Side-chain replacements in an antibody Fv against a Tybeckvirinae mRNA interferase

The starting design is an antibody Fv that sits on an mRNA interferase from Tybeckvirinae, mainly through its heavy-chain loops. All structures here are modeled, so every effect on binding is a prediction and not a measurement.

Target sequence: MLVNNERIERGNVYYADLGERQNSRDAVQRGRRPVLVVSNNLANKYSPAITIVPLTTRNKHHLPTHVEFELPNHGEMVSNTALCEQVRTINVDQLYFKIGVLDDDIMKEVNKCLGVALSL

Starting design: VH: QVQLVQSGAEVKKPGASVKVSCKASGYTLTQLLINWMRQAPGQGLEWMGWIKPLNGKPTYADKFQGRVTFTLDTSISTAYMELSRLRSDDTAVYYCARATTYTLGPGFPFDIWGQGTLVTVSS VL: DVVMTQSPLSLPVTLGQPASISCRSSQSLLNDDGDNYLHWYLQKPGQSPQLLIYLASKRFSGVPDRFSGSGSGTDFTLKISRVEAEDVGVYYCMQDLHTPHTFGQGTKLEIK

In silico complex, binder last:
Amino acid sequence: MLVNNERIERGNVYYADLGERQNSRDAVQRGRRPVLVVSNNLANKYSPAITIVPLTTRNKHHLPTHVEFELPNHGEMVSNTALCEQVRTINVDQLYFKIGVLDDDIMKEVNKCLGVALSL
Amino acid sequence: QVQLVQSGAEVKKPGASVKVSCKASGYTLTQLLINWMRQAPGQGLEWMGWIKPLNGKPTYADKFQGRVTFTLDTSISTAYMELSRLRSDDTAVYYCARATTYTLGPGFPFDIWGQGTLVTVSS
Amino acid sequence: DVVMTQSPLSLPVTLGQPASISCRSSQSLLNDDGDNYLHWYLQKPGQSPQLLIYLASKRFSGVPDRFSGSGSGTDFTLKISRVEAEDVGVYYCMQDLHTPHTFGQGTKLEIK
């Protein structure tokens, strides 16, 4: 999807609204947080629906579906974890703005962890 | 260096419209959640709404719904606020400001403000 | 709408002395993520507002450490440990947890 000549592409990181927690048993990542676009670029070009993986800065017990990396935050490098087991579809209307782009080496690890999450 | 530079002061009659521009430099508009505020003389700040950079979708405070329009022109890195059917109580300094959230944590604090545009509505 | 109430509205302070500004919200600003969505701005005479404190207690880049923020839920405080001449202006709290985003009335700080 193009918005004002900006293309949403795989590997881009956006700040997004993932909605409010419905109850205390809601185990999925919610709220305003960074997301990693993982849908292919042909789909991203023509669809308002994109597939994302939420990011978190909170300490998590490591799973084979987690990818850890650092992003700049307020002049510092901050550890982030991509939660590939929480892959989901969102609408581009839920995106606030672009934060950055992950490099190819990190995206290779994301590919592996998505494969683990989905038994591919 | 990121800057937001607004258009110059305007004098309008009641019933007219005004369009204030806000030009961004140092960043593309797709990285900026542009918010609009106003401040009547001697008064406090009032949030008017924002415009999402990626789809150009505005959100307006209810008070201004139906009278205000936010738009973007990314080819010249400029956001616009247009207020119609002006009244004398619309006399204010109008500000654009960016919200950036990830580098400052959650929320939408305004870390860069335009210089303000005085709009005077008088007969 | 969430009402933000500041006190005092006028704050004359002797140079070098501490200052304290209160901000109270009509609804809790504490989100499920554990953060309070409350920010402080200073508008110096003739200038645009500038960010001082975000998320109740975090100092924005370049803001002197004599400024500090505290509080949670509905009650928040901005403190200046030693007021300097350049601190003169109007201080605003703002919340962005609830739409519409709302500001306090402002607190005018003056050197007496």
């Amino acid at each position: 999807m193009l918005v004002n000549n900006e293309r949403i592409e795989r590997g881009n990181v956006y700040y997004a609204d993932l909605g409010e927690r419905q109850n205390s048993r809601d185990a999925v990542q919610r709220g305003r947080r960074p997301v990693l676009v993982v849908s292919n670029n042909l789909a991203n070009k023509y669809s308002p629906a994109i597939t994302i993986v939420p990011l978190t800065t909170r300490n998590k017990h490591h799973l084979p579906t987690h990818v850890e990396f650092e992003l700049p935050n307020h002049g510092e490098m901050v550890s982030n974890t991509a939660l590939c087991e929480q892959v989901r579809t969102i609408n581009v209307d839920q995106l606030y703005f672009k934060i950055g782009v992950l490099d190819d080496d990190i995206m290779k690890e994301v590919n592996k962890c998505l494969g683990v999450a989905l038994s591919l | 260096q990121v800057q937001l530079v607004q258009s110059g002061a305007e004098v309008k009659k009641p019933g007219a419209s005004v369009k204030v521009s806000c030009k961004a430099s140092g960043y593309t508009l797709t990285q900026l959640l542009i918010n609009w505020m106003r401040q009547a003389p001697g008064q406090g700040l009032e949030w008017m709404g924002w415009i999402k950079p990626l789809n150009g979708k505005p959100t307006y405070a209810d008070k201004f719904q139906g009278r205000v329009t936010f738009t973007l022109d990314t080819s010249i890195s400029t956001a616009y606020m247009e207020l119609s059917r002006l009244r004398s109580d619309d006399t204010a300094v109008y500000y654009c400001a960016r919200a950036t959230t990830y580098t400052l944590g959650p929320g939408f604090p305004f870390d860069i403000w335009g210089q303000g545009t005085l709009v005077t509505v008088s007969s | 709408d969430v009402v933000m109430t500041q006190s005092p509205l006028s704050l004359p302070v002797t140079l070098g002395q501490p200052a304290s500004i209160s901000c109270r919200s009509s609804q809790s600003l504490l989100n499920d993520d554990g953060d309070n969505y409350l920010h402080w701005y200073l508008q110096k005479p003739g200038q645009s507002p500038q960010l001082l404190i975000y998320l109740a207690s975090k100092r924005f880049s370049g803001v002197p450490d004599r400024f500090s923020g505290s509080g949670s839920g509905t009650d928040f405080t901005l403190k200046i440990s030693r007021v300097e001449a350049e601190d003169v202006g109007v201080y605003y709290c703002m919340q962005d947890l609830h739409t519409p985003h709302t500001f306090g009335q402002g607190t005018k700080l003056e050197i007496k």

Residues are numbered sequentially along each chain. Heavy-chain L33, W50 and K52 gather around target Y96, while heavy-chain L54 lies against target V3, Y14 and L95. In CDR-H3, heavy-chain T101 and F108 together cover target Y15, R32, Y96 and F97, and heavy-chain Y102 and T103 reach target N73. The light chain contributes contacts with target R32 and R58.

1. Light-chain S61N, in CDR-L2, is computed to be neutral, and the starting design remains the current lead. The serine has no consistent contact with the target, and the asparagine only grazes target H74. The position seems too peripheral for an exchange of small polar groups to matter.

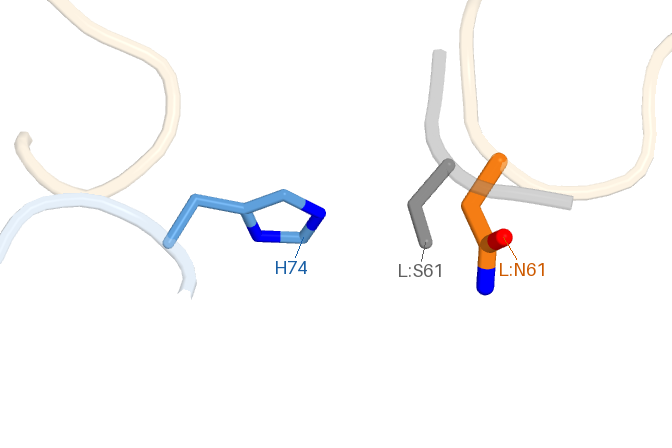
Light-chain S61N near target H74, with the old side chain in gray, the new one in orange and the target in blue. The close-ups each come from a single predicted structure, whose polar contacts are dashed; a bond that most other predictions lack is treated as absent in the text.

2. Heavy-chain F108D, in CDR-H3, is computed to be unfavorable. The phenylalanine rests against target Y15, R32 and Y96, whereas the aspartate variant cannot be placed reliably on the target. Although a carboxylate could in principle pair with the arginine, it is probably a poor substitute for a broad nonpolar ring among tyrosines.

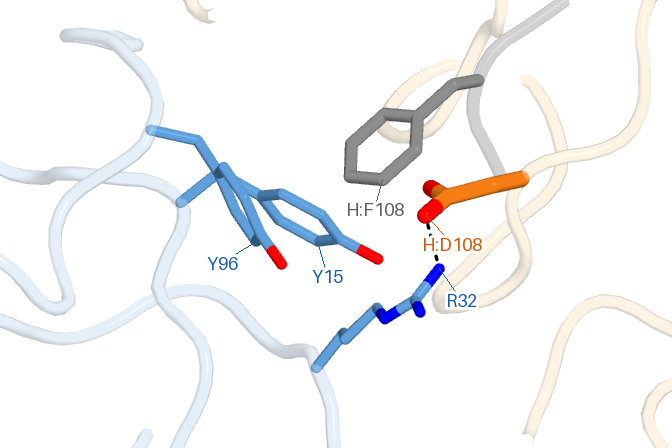
Heavy-chain F108D with target Y15, R32 and Y96.

3. In CDR-H2, the replacement L54Y on the heavy chain is computed to be unfavorable. Leucine fits against a hydrophobic patch formed by target V3, Y14 and L95. With tyrosine the binding arrangement becomes uncertain, perhaps because the patch cannot accommodate a larger, rigid ring or its hydroxyl.

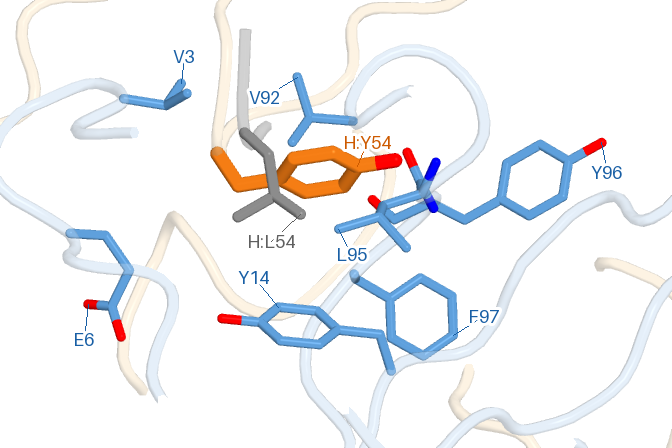
Heavy-chain L54Y, laid onto the earlier design's pose, with target residues including V3, Y14 and L95.

4. Adding a hydroxyl through heavy-chain F108Y is computed to be unfavorable. The ring that meets target Y15, R32 and Y96 in the current lead is retained, yet the variant yields no dependable model of the complex. Aromatic character alone therefore seems insufficient, and the hydroxyl may lack either room or a hydrogen-bond partner.

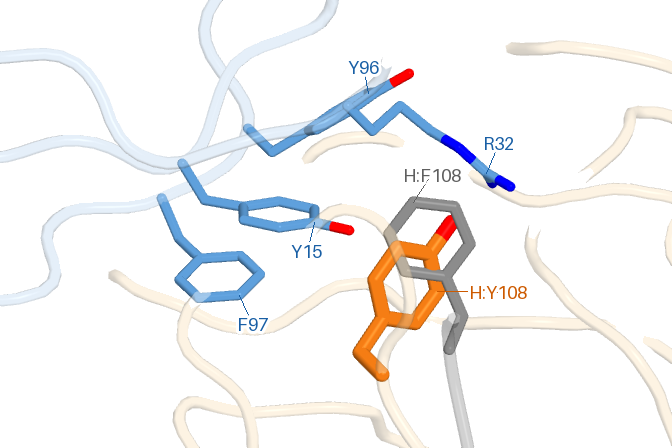
Heavy-chain F108Y with target Y15, R32, Y96 and F97.

5. The variant carrying heavy-chain L54F is computed to be unfavorable. The leucine contacts with target V3, Y14 and L95 again give way to an uncertain placement. Because phenylalanine has no hydroxyl, ring size or shape is the likelier problem with both aromatic replacements.

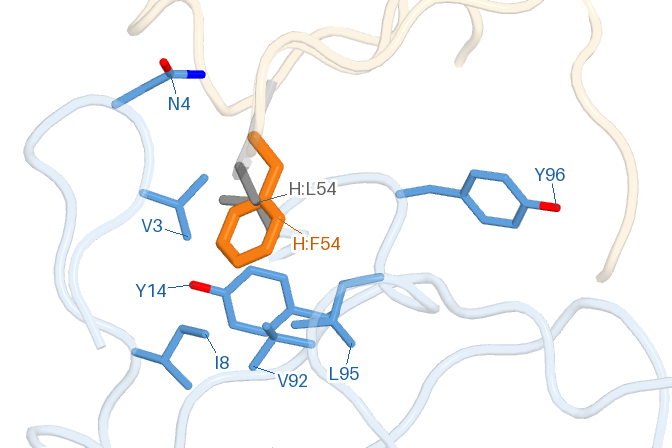
Heavy-chain L54F among target residues including V3, Y14 and L95.

6. Light-chain Y54W, a framework replacement, is computed to be unfavorable. The tyrosine makes only glancing contact with target H74, and the tryptophan variant has no well-defined position on the target. So slight a contact does not explain the result, although the bulkier indole might disturb neighboring antibody loops.

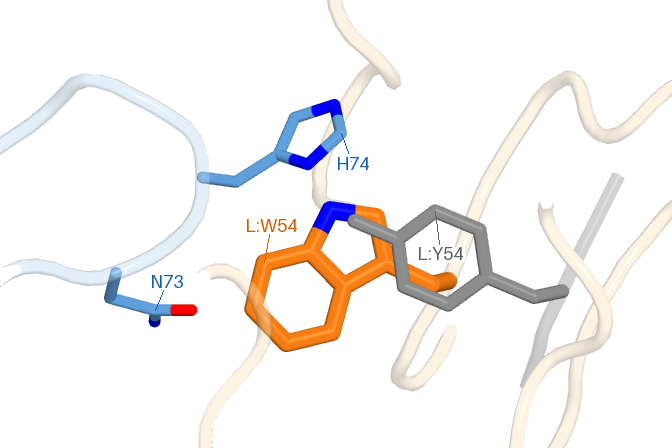
Light-chain Y54W with target N73 and H74.

7. For heavy-chain G56D, in CDR-H2, the effect is computed to be neutral. Glycine brushes target V3, and aspartate brushes target V3 and N4. There appears to be space for a side chain here, but this one finds no firm partner and is not kept.

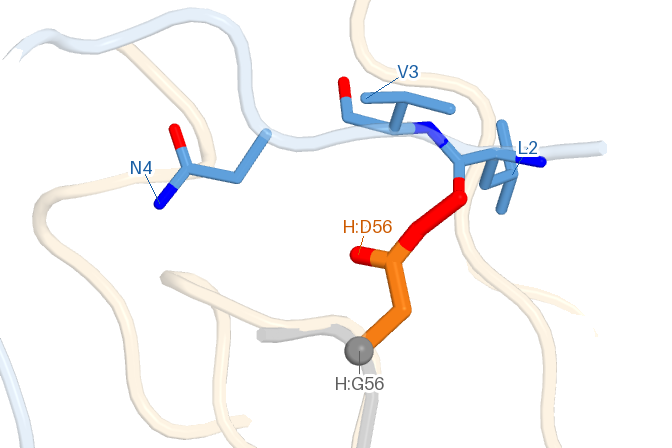
Heavy-chain G56D beside target L2, V3 and N4.

8. Heavy-chain N55V, also in CDR-H2, is computed to be favorable, and this variant becomes the current lead. The asparagine's hydrogen bond to target D93 is exchanged for valine contacts with target M1 and V92, while heavy-chain L54 gains contact with target E6. A hydrogen bond that competes with water often contributes little, so covering nonpolar surface may be the better use of this position.

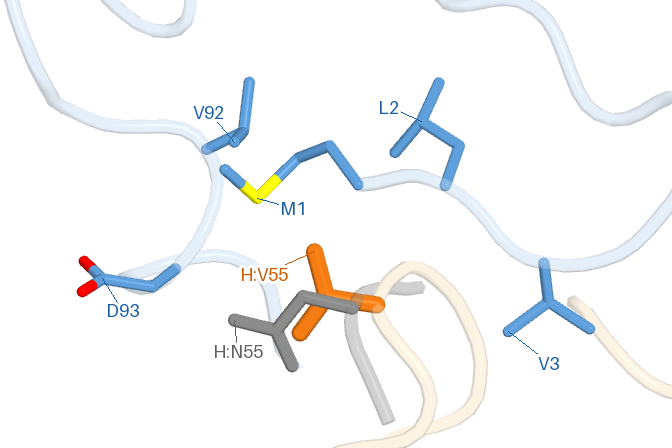
Heavy-chain N55V with target residues including M1, V92 and D93.

9. Against this lead, heavy-chain T100N in CDR-H3 is computed to be neutral and is not carried forward. Threonine lightly contacts target F97, whereas asparagine forms a hydrogen bond to target H74. The new bond may do no more than repay the cost of removing water from the polar groups.

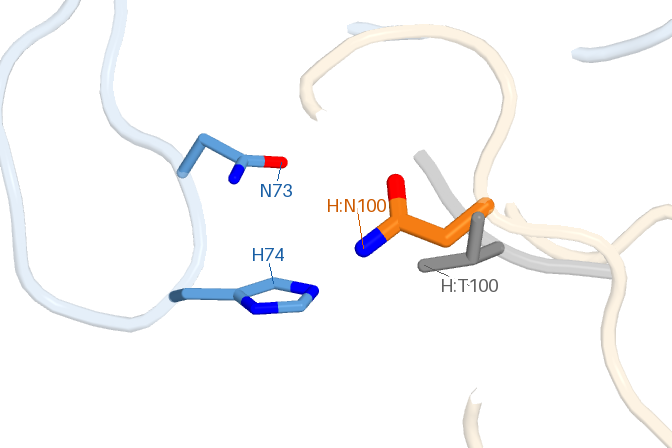
Heavy-chain T100N with target N73 and H74.

10. Heavy-chain T103G, in CDR-H3, is computed to be strongly favorable and joins N55V in the current lead. Threonine lies against target N73 and hydrogen-bonds to it; glycine holds the same residue through its backbone. Nearby, heavy-chain T100 gains a hydrogen bond to target H74, and the backbone of heavy-chain T101 bonds to target N73 and H74. In exchange, heavy-chain Y102 loses its contact with target P34 and its bond to target N80, and heavy-chain V55 leaves target M1. Removing a beta-branched side chain plausibly lets the loop settle with its backbone closer to the target.

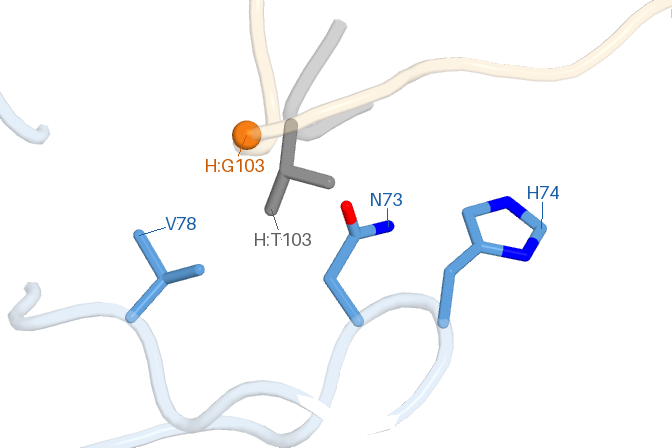
Heavy-chain T103G with target N73, H74 and V78.

11. Shortening the next CDR-H3 residue by heavy-chain L104A is computed to be unfavorable. In the current lead, leucine nestles against target L71, N73 and V78, and its backbone hydrogen-bonds to target Y15. Alanine merely skims target Y15, T57, N73 and V78. Heavy-chain P106 gains contact with target R32, but heavy-chain T30, P53 and T100 lose interactions with target K98, F97 and H74, respectively. The leucine probably serves as a hydrophobic anchor that a methyl group is too short to replace.

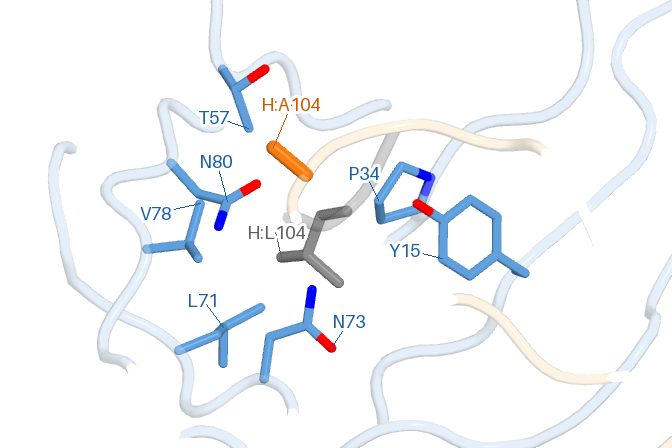
Heavy-chain L104A with target residues including Y15, L71, N73 and V78.

12. In CDR-H1, heavy-chain L32A is computed to be favorable and is added to the current lead. Leucine and alanine both have only marginal contact with target F97, so direct contacts do not explain the gain. Elsewhere, heavy-chain K52 gains a hydrogen bond to the backbone of target L95, and heavy-chain L54 gains contacts with target L2 and Y96. Heavy-chain P53 withdraws from target Y96 and F97, and heavy-chain V55 from target D93. The smaller side chain may act indirectly, allowing CDR-H2 to reseat.

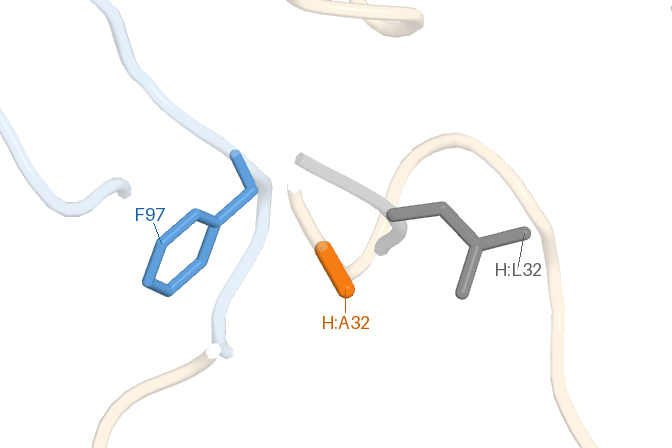
Heavy-chain L32A near target F97.

13. The heavy-chain T100A variant is computed to be unfavorable. Threonine now sits at the fringe of target H74 and F97, and alanine keeps only the faint contact with F97. Hydrogen bonds from heavy-chain K52 to target L95 and from heavy-chain T101 to target H74 disappear. Heavy-chain Y102 shifts from target H74 to target I99, and heavy-chain V55 regains target D93. Since asparagine is tolerated in an earlier lead, a small polar side chain here may help support the loop's shape.

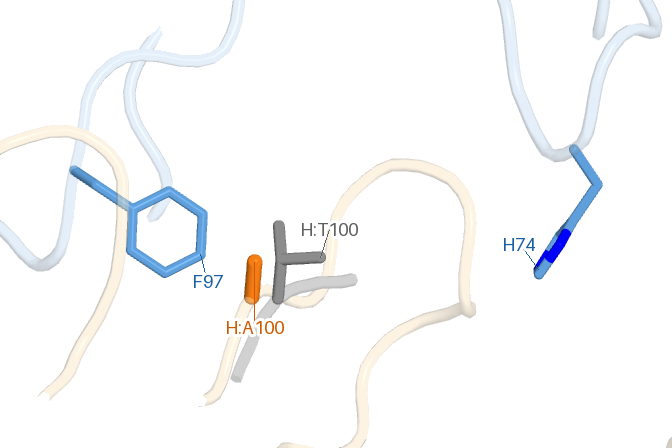
Heavy-chain T100A with target H74 and F97.

14. Heavy-chain Y102P, in CDR-H3, is computed to be unfavorable. Both residues rest against target H74, but the backbone hydrogen bond of heavy-chain T101 moves from target H74 to target N73. This small change leaves the cause unclear. Proline may constrain the loop awkwardly, or its smaller ring may cover the histidine less well.

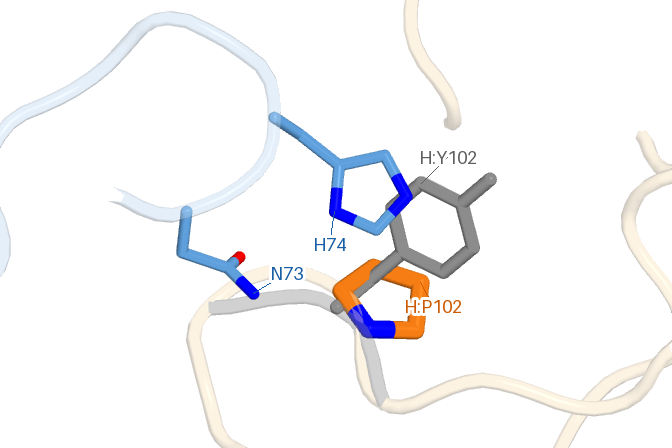
Heavy-chain Y102P with target N73 and H74.

15. The replacement G103S on the heavy chain is computed to be neutral, so the current lead keeps glycine. Serine preserves the backbone hydrogen bond to target N73 and adds a bond to target E76, with no clear net benefit. Its acceptance suggests that glycine is not essential, and that threonine's drawback is its branching or extra bulk.

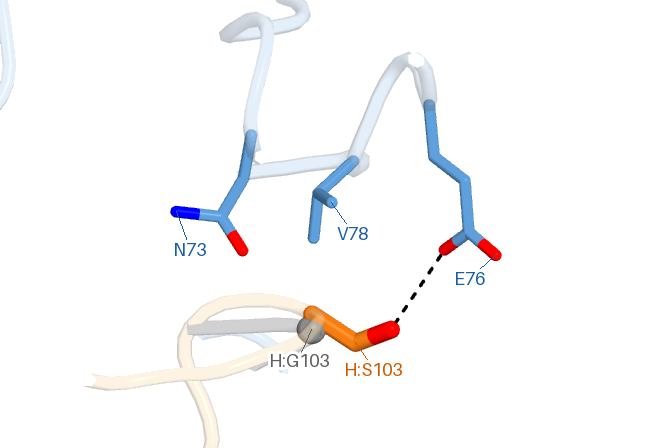
Heavy-chain G103S with target N73, E76 and V78.

The best design overall carries heavy-chain L32A+N55V+T103G. It is computed to be far more favorable than the starting design, and its interface is predicted with confidence.

Final design: VH: QVQLVQSGAEVKKPGASVKVSCKASGYTLTQALINWMRQAPGQGLEWMGWIKPLVGKPTYADKFQGRVTFTLDTSISTAYMELSRLRSDDTAVYYCARATTYGLGPGFPFDIWGQGTLVTVSS VL: DVVMTQSPLSLPVTLGQPASISCRSSQSLLNDDGDNYLHWYLQKPGQSPQLLIYLASKRFSGVPDRFSGSGSGTDFTLKISRVEAEDVGVYYCMQDLHTPHTFGQGTKLEIK

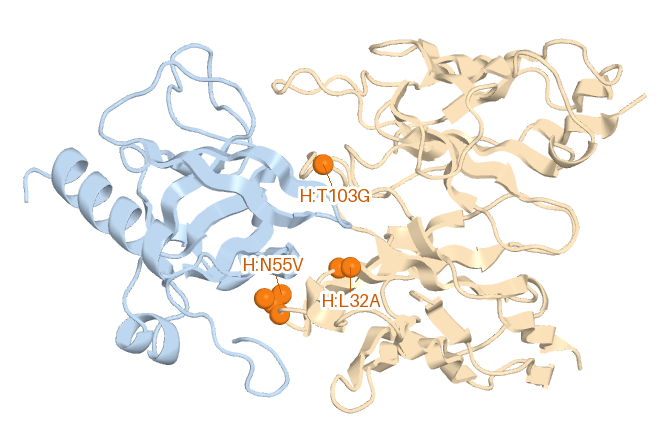
The whole final complex, with the target in pale blue, the antibody in pale orange and the side chains that differ from the start as orange spheres.

The predictions favor a binder that covers target Y15, Y96 and F97 with closely fitting, largely nonpolar surfaces, supplied here by heavy-chain L33, W50, T101 and F108. Phenylalanine is preferred at heavy-chain position 108. Beside this patch, the preference is for aliphatic side chains: heavy-chain L54 against target Y14 and L95, and heavy-chain V55 against target V92, with a small residue at heavy-chain position 32. Polar contacts complete the modeled interface, including salt bridges from heavy-chain K57 to target D93 and from light-chain D96 to target R32, although no variant tests these bridges.

Around target N73 and H74, the predictions favor a CDR-H3 that hydrogen-bonds through its backbone. On the heavy chain, this means threonine or possibly asparagine at 100, tyrosine at 102, glycine or serine at 103, and leucine at 104 to reach target L71, V78 and I99. They disfavor aromatic rings at heavy-chain 54, aspartate or tyrosine at heavy-chain 108, alanine at heavy-chain 100 or 104, proline at heavy-chain 102, threonine at heavy-chain 103, and tryptophan at light-chain 54.